# Editing a minibinder against a GyrI-like protein

The target is a GyrI-like domain-containing protein from Bacillaceae.

Target sequence: MKIVTLNEKRLVGFRVVCETLEGYQQEIPRALEKLTQHIEDINHVVNSNTIYGIFKVDAVPEEDGYWKCVEVETYDNTPHDMEQIILKQGSYAALDYDGPPQRIQLAYESLHQWSKGNNLERNLNAWTIEKYEKIESSRIECTIYDPIK

Starting minibinder: MPLDEDDGYYYFMATLEVNGRRVRGFAIVNPEEKIATLFVLGGDFSPSELEEIALRVRDYLKENFGLDVTAYVYVSRDKKEMAHAKNLRDVEIR

The predicted pose of the binder on its target:
């Protein structure tokens, strides 16, 4: 686990908003499938093998949800049913996770405990980022970035 | 019933009633290490309420699967951190 600074990123993708945990569990995979099916419609994709999942803990209603996205170098004719999100430059507590999707919650808890032990203050009004290099039904490879003040 | 053979862990969604309140959480069980972890969604819980939840999860696993575990309970700040679990069996724990 470490502290990192990420530069500004431009993301394009699909927003998921659910009232329940079970809703998110069902709809997030569907958003990923939809993104994957339509990724060739997105211009200037930085790396089509890298998928971002992002959300804010303390979100205003317009920012509530979970987004499945790809990074683009610039916005150009973004499909009308997709959304654009700019991740501002910021500092993060970061953890690499390689394992079953079901156990990512243990990784989150480990990261939060590590941050608390290092006197890091979480920035709950900034984007939490999951940067995926692999998404398979039984295994994901990602980095979790928890925003800090 | 057999555990998930692909990864050796057991997963379920749990519902409990504590002091008249419905408690909802996601459980991850490591049978080799004899550890169960429950992430409860929302709410302010006293230390005694968290301990009660942990003991009831422990007892559920003993009664239904013959597992002797140490149970830990954490409060999750955001359901989106928990959203990567697949559609899971949902159980009512006494």

All structures and effects on binding described here come from computational prediction, and none has been measured in a laboratory.

## Trial 1: A71V and K80P

What happens with a larger strand residue at 71 and a proline in the loop at 80?

Result: The design is predicted to bind more weakly. Binder Lys80 lies against target Tyr24, Phe55, Gly65 and Tyr66 and forms a salt bridge with Asp64. Here proline keeps none of this, and the neighboring binder Lys79 loses target Glu19, Thr20 and Leu21. Position 71 makes no lasting contact either way, so the loosened loop is the likelier cause.

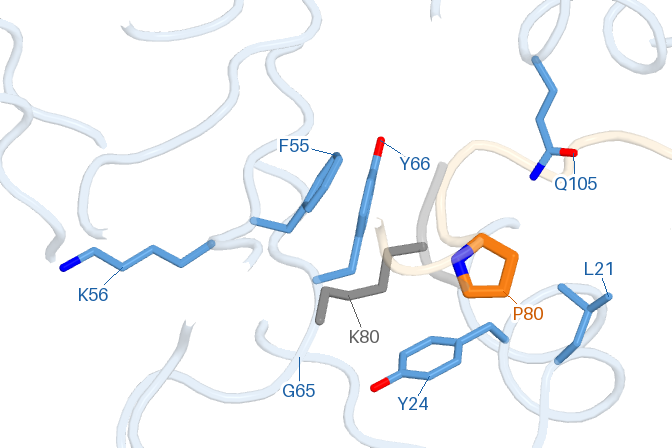
K80P near target Tyr24, Phe55 and Tyr66, with the old side chain gray, the new one orange and target residues blue. Here and below, any dashes link polar atoms that lie close in one sampled model; the text follows the consensus of the predictions, so the two can differ.

## Trial 2: Y11R and A83S

How does the binder take arginine on its first strand and serine in the loop?

Result: Predicted binding is far weaker, and the complex cannot be placed reliably. In the starting design, binder Tyr11 rests against target Gln102 and Arg103, hydrogen-bonding to the latter, while binder Ala83 touches target Tyr24. Arginine at 11 might repel Arg103, but without a trustworthy structure that is conjecture.

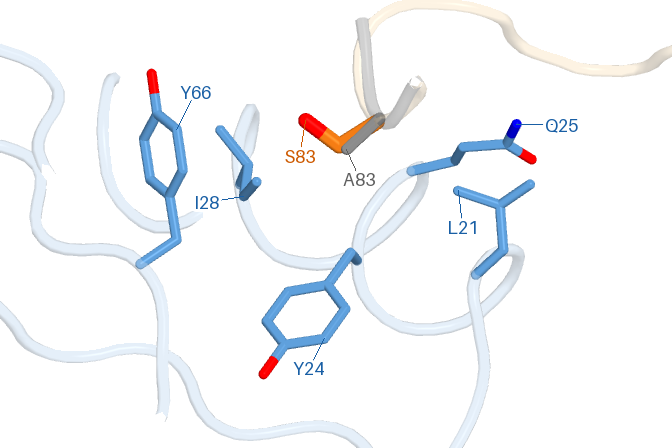
A83S among target Leu21, Tyr24, Gln25 and Ile28.

## Trial 3: N19D and M82L

What follows from adding a negative charge at 19 and branching the side chain at 82?

Result: The pair is computed to be unfavorable. Like methionine, binder Leu82 touches target Leu21 and Gln105 and hydrogen-bonds to Gln105 through its backbone. Position 19 stays out of the interface, so the contacts do not explain the decline.

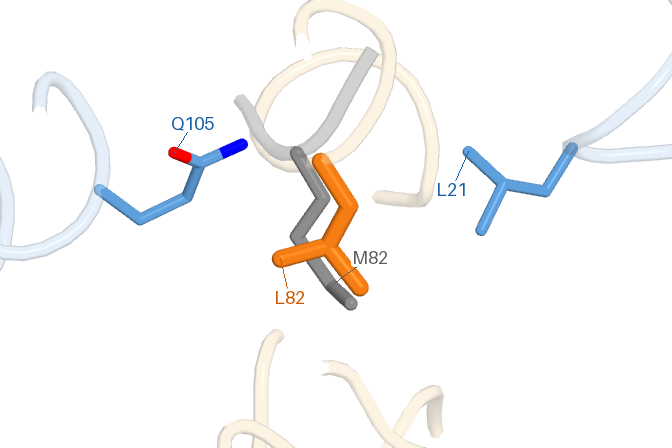
M82L beside target Leu21 and Gln105.

## Trial 4: D78V and K79H

Do valine and histidine suit these adjacent loop positions?

Result: Weaker binding is predicted. Binder Val78 keeps aspartate's contact with target Val57 but not Phe55. Binder His79 still meets target Leu21 and Tyr24, but loses Thr20 and the hydrogen bond to Glu19's backbone, perhaps because it lacks lysine's reach. Binder Glu81 also gives up its hydrogen bond to target His112.

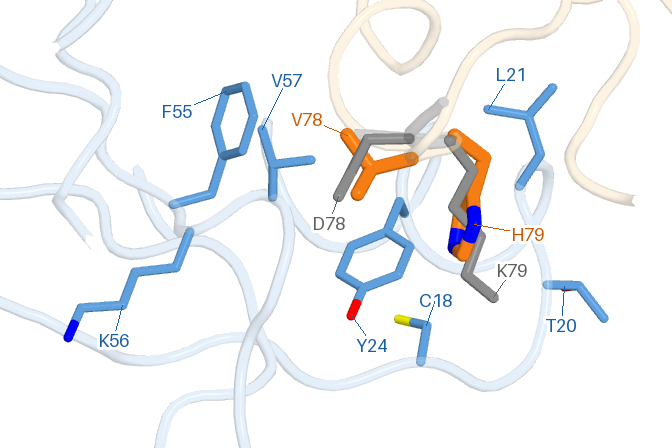
K79H and D78V near target Thr20, Leu21, Tyr24, Phe55 and Val57.

## Trial 5: F39H and K80P

How does the loop proline fare alongside a more polar ring on the third strand?

Result: This variant is predicted to bind much more weakly. Binder Phe39 covers Gln105, Leu106 and Glu109 on a target helix, whereas histidine reaches only Gln105, plausibly leaving greasy Leu106 less well buried. Binder Pro80 retains only target Phe55 and Tyr66, and binder Lys79 again slips off Glu19, Thr20 and Leu21.

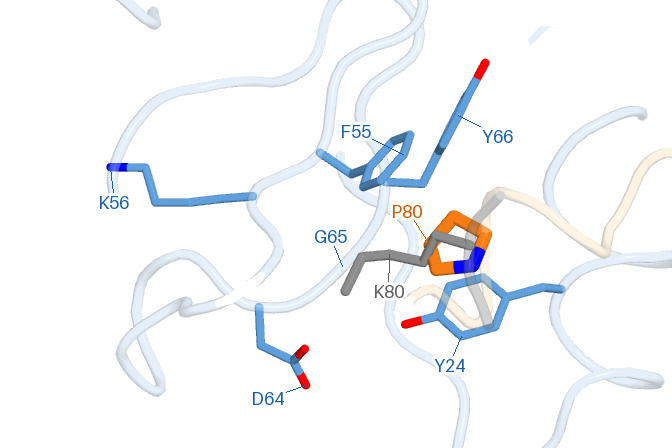
K80P with target Tyr24, Phe55, Asp64 and Tyr66.

## Trial 6: Y11D and Y74K

What if two strand tyrosines become charged residues?

Result: Predicted binding is essentially unchanged, so the starting design remains the current lead. Binder Asp11 forms a salt bridge with target Arg103 and a hydrogen bond to Gln102, and binder Lys74 adds a salt bridge to the existing contact with target Glu109. Meanwhile, binder Tyr9, Met13 and Thr37 lose target Arg103, Leu21 and Leu106, respectively. Better charge pairing may simply offset poorer packing.

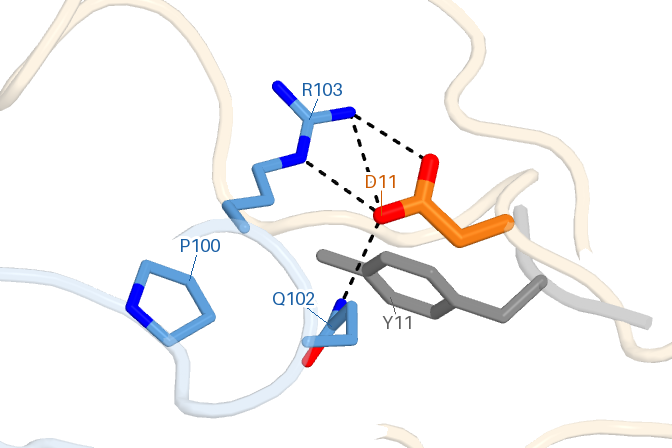
Y11D beside target Pro100, Gln102 and Arg103.

## Trial 7: R77W and A85L

What do two larger hydrophobic side chains do in the loop?

Result: Together they are computed to be unfavorable. Binder Trp77 removes a like-charge pairing with target Arg122 and settles against that residue and His112. Binder Leu85 meets target Gln25, which alanine only grazes. However, binder Met13 and Lys79 both lose target Leu21, and Lys79 also leaves Thr20, suggesting that the added bulk disturbs the fit elsewhere.

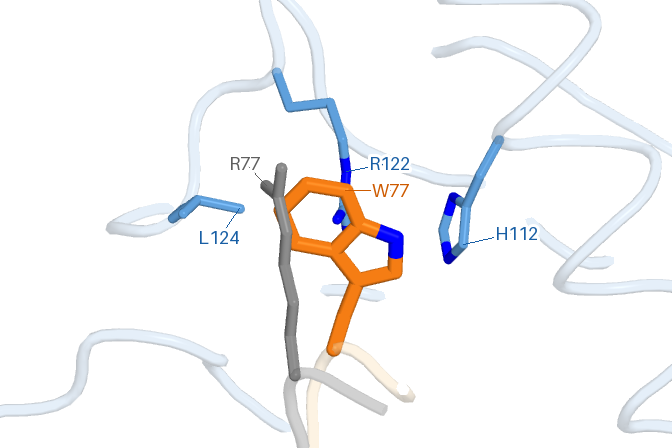
R77W near target His112, Arg122 and Leu124.

## Trial 8: D7E and M82L

How does a longer acid at 7 combine with leucine at 82?

Result: The design is predicted to bind more weakly. Binder Glu7 keeps the salt bridge to target Arg103 and adds one to Arg139. Binder Leu82 still touches target Leu21 and Gln105, but the backbone hydrogen bond to Gln105 passes to binder Glu81. Both M82L variants decline, hinting that flexible methionine fits better, though neither tests it alone.

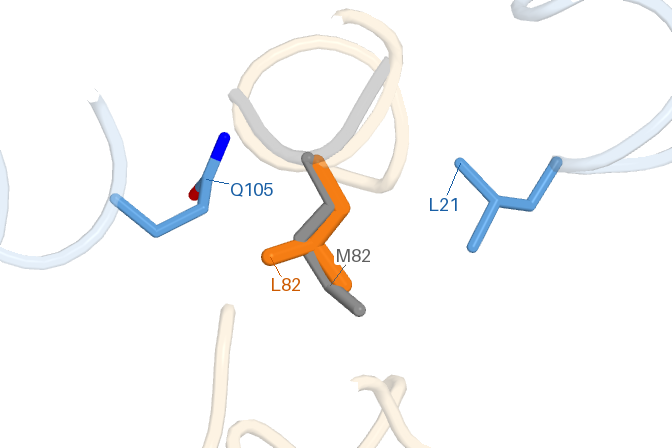
M82L with target Leu21 and Gln105.

## Trial 9: Y72N and D78S

What comes of smaller, neutral, polar residues at 72 and 78?

Result: Tighter binding is predicted, and both edits carry forward into the current lead. Binder Ser78 keeps aspartate's contact with target Val57 and drops Phe55, while position 72 has no persistent contact before or after. Removing a charge beside hydrophobic residues could help, but Val78 also did that, and the contacts leave the gain unexplained.

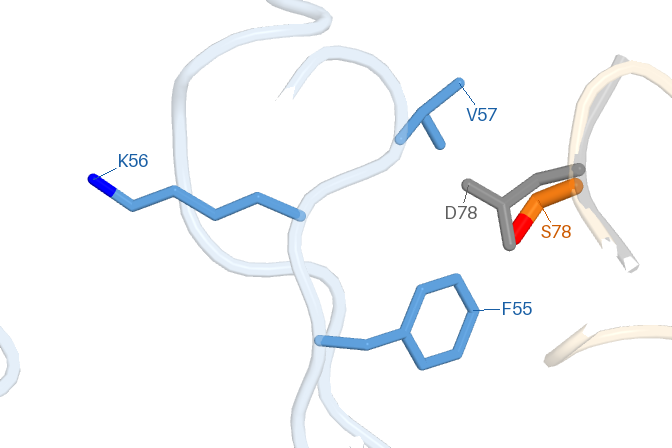
D78S beside target Phe55, Lys56 and Val57.

## Trial 10: D7E and E81R

What happens when the longer acid at 7 accompanies a charge reversal at 81?

Result: The pair is computed to be strongly unfavorable. Binder Glu7 again bridges to target Arg103 and Arg139. Binder Arg81 stays against target Phe55 and Tyr108 but trades glutamate's hydrogen bond to His112 for bonds to Gln105. Target Arg122, which pairs with Glu81 in the starting design, is nearby and may make a positive charge unwelcome.

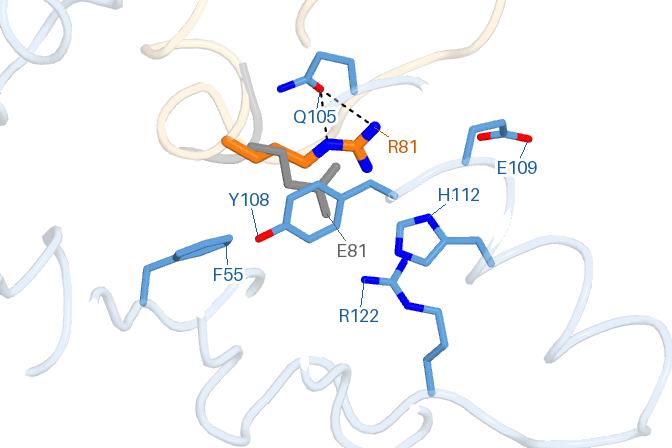
E81R among target Phe55, Gln105, Tyr108, His112 and Arg122.

## Trial 11: K80P and K86T

How does proline at 80 behave with threonine further along the loop?

Result: The design is predicted to bind more tightly and becomes the current lead, keeping both edits. Binder Pro80 gives up target Gly65 and the Asp64 salt bridge but holds Tyr24, Phe55 and Tyr66, aromatic rings that suit proline's nonpolar ring. Binder Lys86 only skims the target, whereas Thr86 contacts target Gln25, as does binder Ala83 now. Given trials 1 and 5, proline's value appears to depend on the accompanying edits.

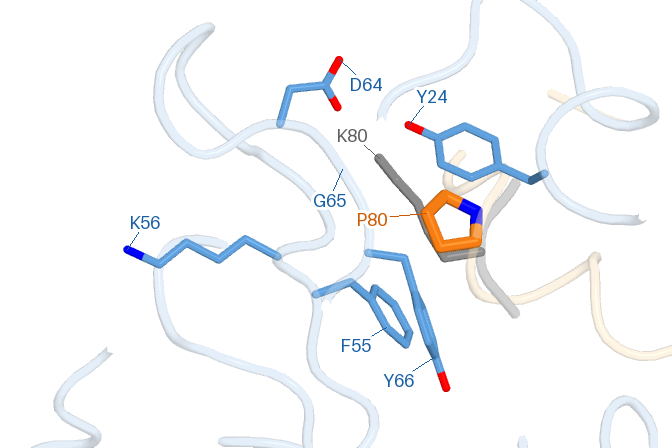
K80P against target Tyr24, Phe55 and Tyr66.

## Trial 12: S78P and E81Q

What do another loop proline and a neutral amide at 81 bring?

Result: Much weaker binding is predicted. Binder Pro78 leaves target Val57. Binder Gln81 keeps target Tyr108 but loses Phe55 and the hydrogen bond that Glu81 makes to Gln105 in the current lead. Binder Lys79 also parts from target Glu19, Thr20 and Leu21. Either a constrained backbone or the missing charge could be unseating the loop.

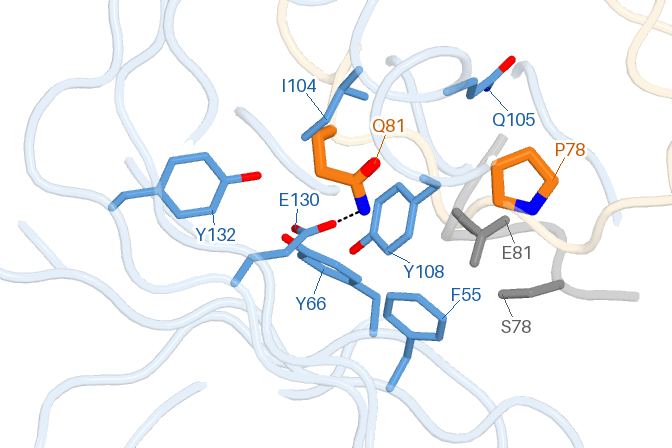
E81Q and S78P near target Phe55, Gln105 and Tyr108, with the old binder laid onto the new pose.

## Trial 13: M13S and A85Q

How do polar replacements fare at strand position 13 and loop position 85?

Result: They are computed to be unfavorable. Binder Gln85 retains alanine's contacts with target Gln25 and Gln102 and adds a hydrogen bond to Gln102's backbone. Binder Ser13, however, falls short of target Leu21, which Met13 covers, and binder Met82 loses it too. Exposing that leucine probably costs more than the new bond returns.

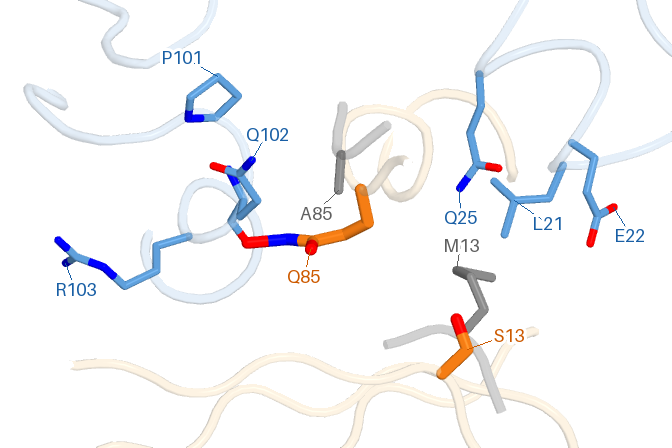
A85Q and M13S near target Leu21, Gln25 and Gln102.

## Trial 14: R24S and E81R

What if arginine is removed from the second strand and introduced at 81?

Result: The variant is predicted to bind far more weakly. Binder Ser24 cannot maintain arginine's salt bridge with target Glu22. Binder Arg81 touches target Phe55 and Tyr108 and hydrogen-bonds to Gln105, yet binder Lys79 loses target Glu19 and Leu21. As in trial 10, the charge at 81 is a plausible contributor.

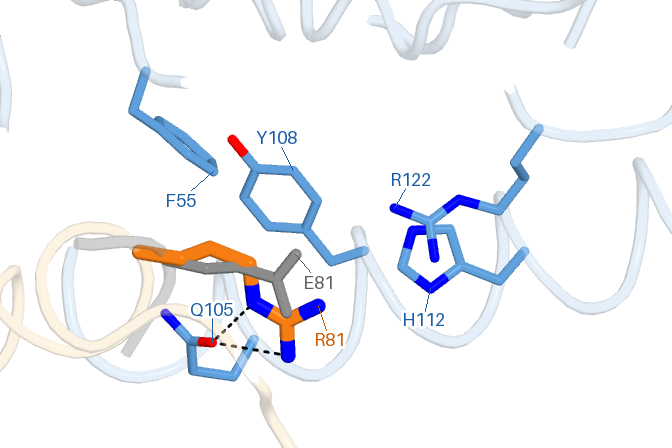
E81R near target Phe55, Gln105, Tyr108 and Arg122.

## Trial 15: R24S and I28V

What is the effect of shortening two side chains on the second strand?

Result: Predicted binding is weaker. The salt bridge from binder position 24 to target Glu22 disappears again. Binder Val28, one carbon smaller than isoleucine, keeps target Leu106 but no longer reaches Arg103. Either loss could account for the decline.

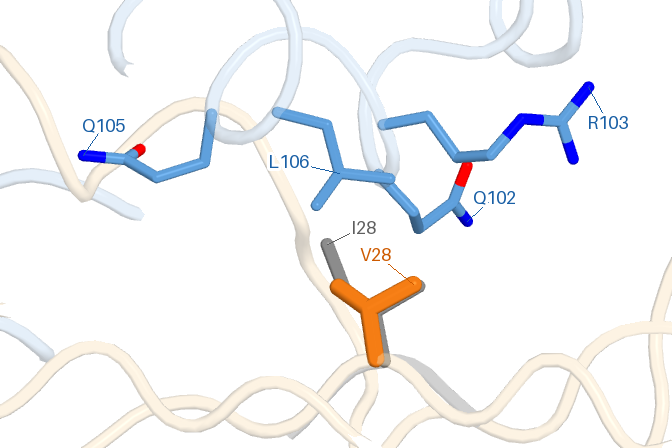
I28V beside target Arg103 and Leu106.

## Trial 16: R24K and A83L

How does a different positive residue at 24 combine with a bigger side chain at 83?

Result: The combination is computed to be highly unfavorable. Binder Lys24 preserves the salt bridge to target Glu22, which directs suspicion toward position 83. There, binder Leu83 keeps target Tyr24 and exchanges Gln25 for Leu21 and Ile28, while binder Lys79 loses target Glu19, Thr20 and Leu21. Leucine may wedge the loop away from the target.

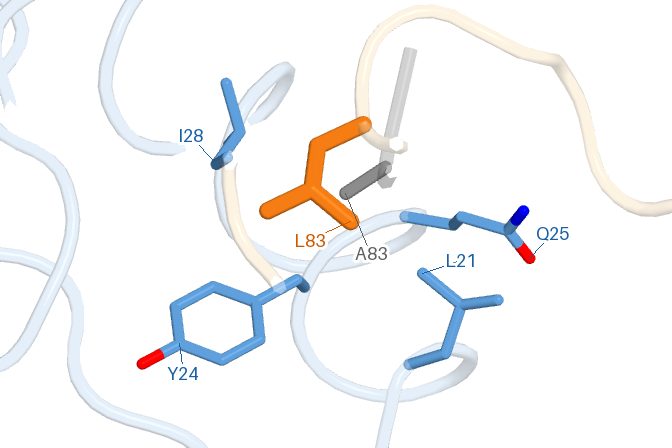
A83L among target Leu21, Tyr24, Gln25 and Ile28.

## Trial 17: Y9S and A83G

What follows from trimming a tyrosine to serine and an alanine to glycine?

Result: The design is predicted to bind more weakly. Binder Tyr9 leans on target Arg103, which serine scarcely reaches. Binder Ala83 fits against target Tyr24 and Gln25, where glycine makes only glancing contact and may leave the loop more flexible. Binder His84 also loses a hydrogen bond to target Tyr132.

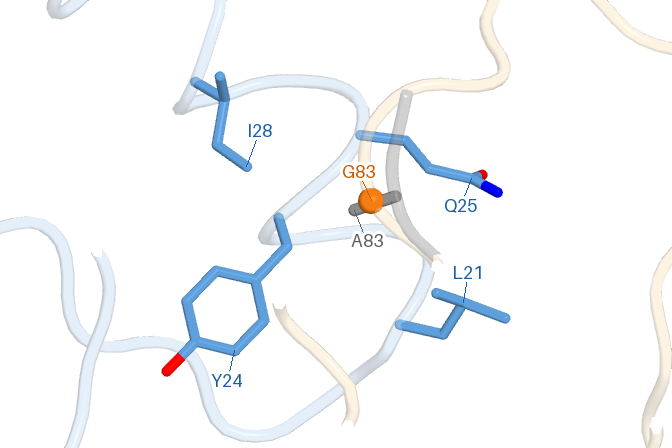
A83G near target Leu21, Tyr24, Gln25 and Ile28.

## Trial 18: R24N and Y74P

How do asparagine and proline fare on the second and fourth strands?

Result: Far weaker binding is predicted. Binder Asn24 loses the salt bridge to target Glu22. Binder Pro74 still touches target Glu109, as tyrosine does, but proline lacks the backbone NH used in strand pairing and may distort the sheet. Binder Lys79 and Thr86 also lose target Leu21 and Gln25, respectively.

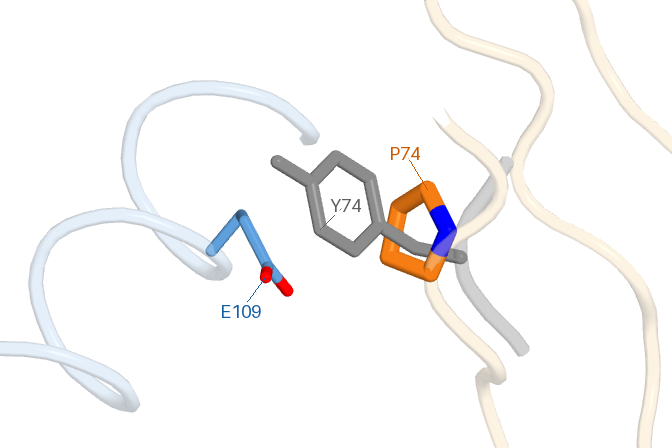
Y74P beside target Glu109.

## The final design

The best design is the one from trial 11, carrying Y72N, D78S, K80P and K86T. It is predicted to bind far more tightly than the starting design, with a confidently modelled interface.

Final sequence: MPLDEDDGYYYFMATLEVNGRRVRGFAIVNPEEKIATLFVLGGDFSPSELEEIALRVRDYLKENFGLDVTANVYVSRSKPEMAHATNLRDVEIR

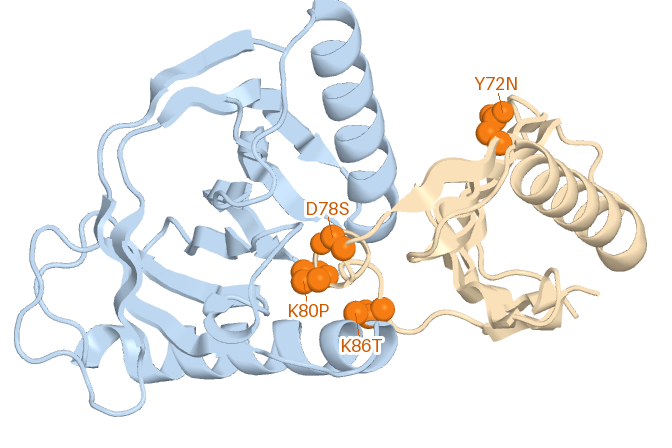
The final complex, with the target pale blue, the binder pale orange and side chains that differ from the start as orange spheres.

## What this target wants

The predictions favor a binder that engages the target with both a sheet and a loop. Because every trial pairs two edits, preferences at single positions are inferences.

On the sheet, large aromatic or hydrophobic side chains are favored: binder Tyr9, Tyr11, Phe26, Ile28 and Phe39 cover the target helix from Gln102 to Glu109, and binder Met13 covers target Leu21. Complementary charges flank them, with binder Asp7 facing target Arg103 and binder Arg24 facing target Glu22. Aspartate at 11 with lysine at 74 is tolerated, without a predicted gain.

In the binder's loop, the predictions favor small Ser78, long Lys79 reaching target Glu19 to Leu21, and acidic Glu81 beside target Phe55 and Tyr108. They also favor flexible Met82, compact Ala83 against target Tyr24, and His84 hydrogen-bonding to target Glu130 and Tyr132. Binder Pro80 suits the target's aromatic patch in the design that also has Asn72, Ser78 and Thr86.

The changes to avoid are arginine at 11 or 81, replacing Arg24 or Ala83, proline at 74 or 78, and shrinking the side chains that cover target Leu21, Arg103 and Leu106. New contacts deserve caution whenever they come with the loop pulling away from target Leu21.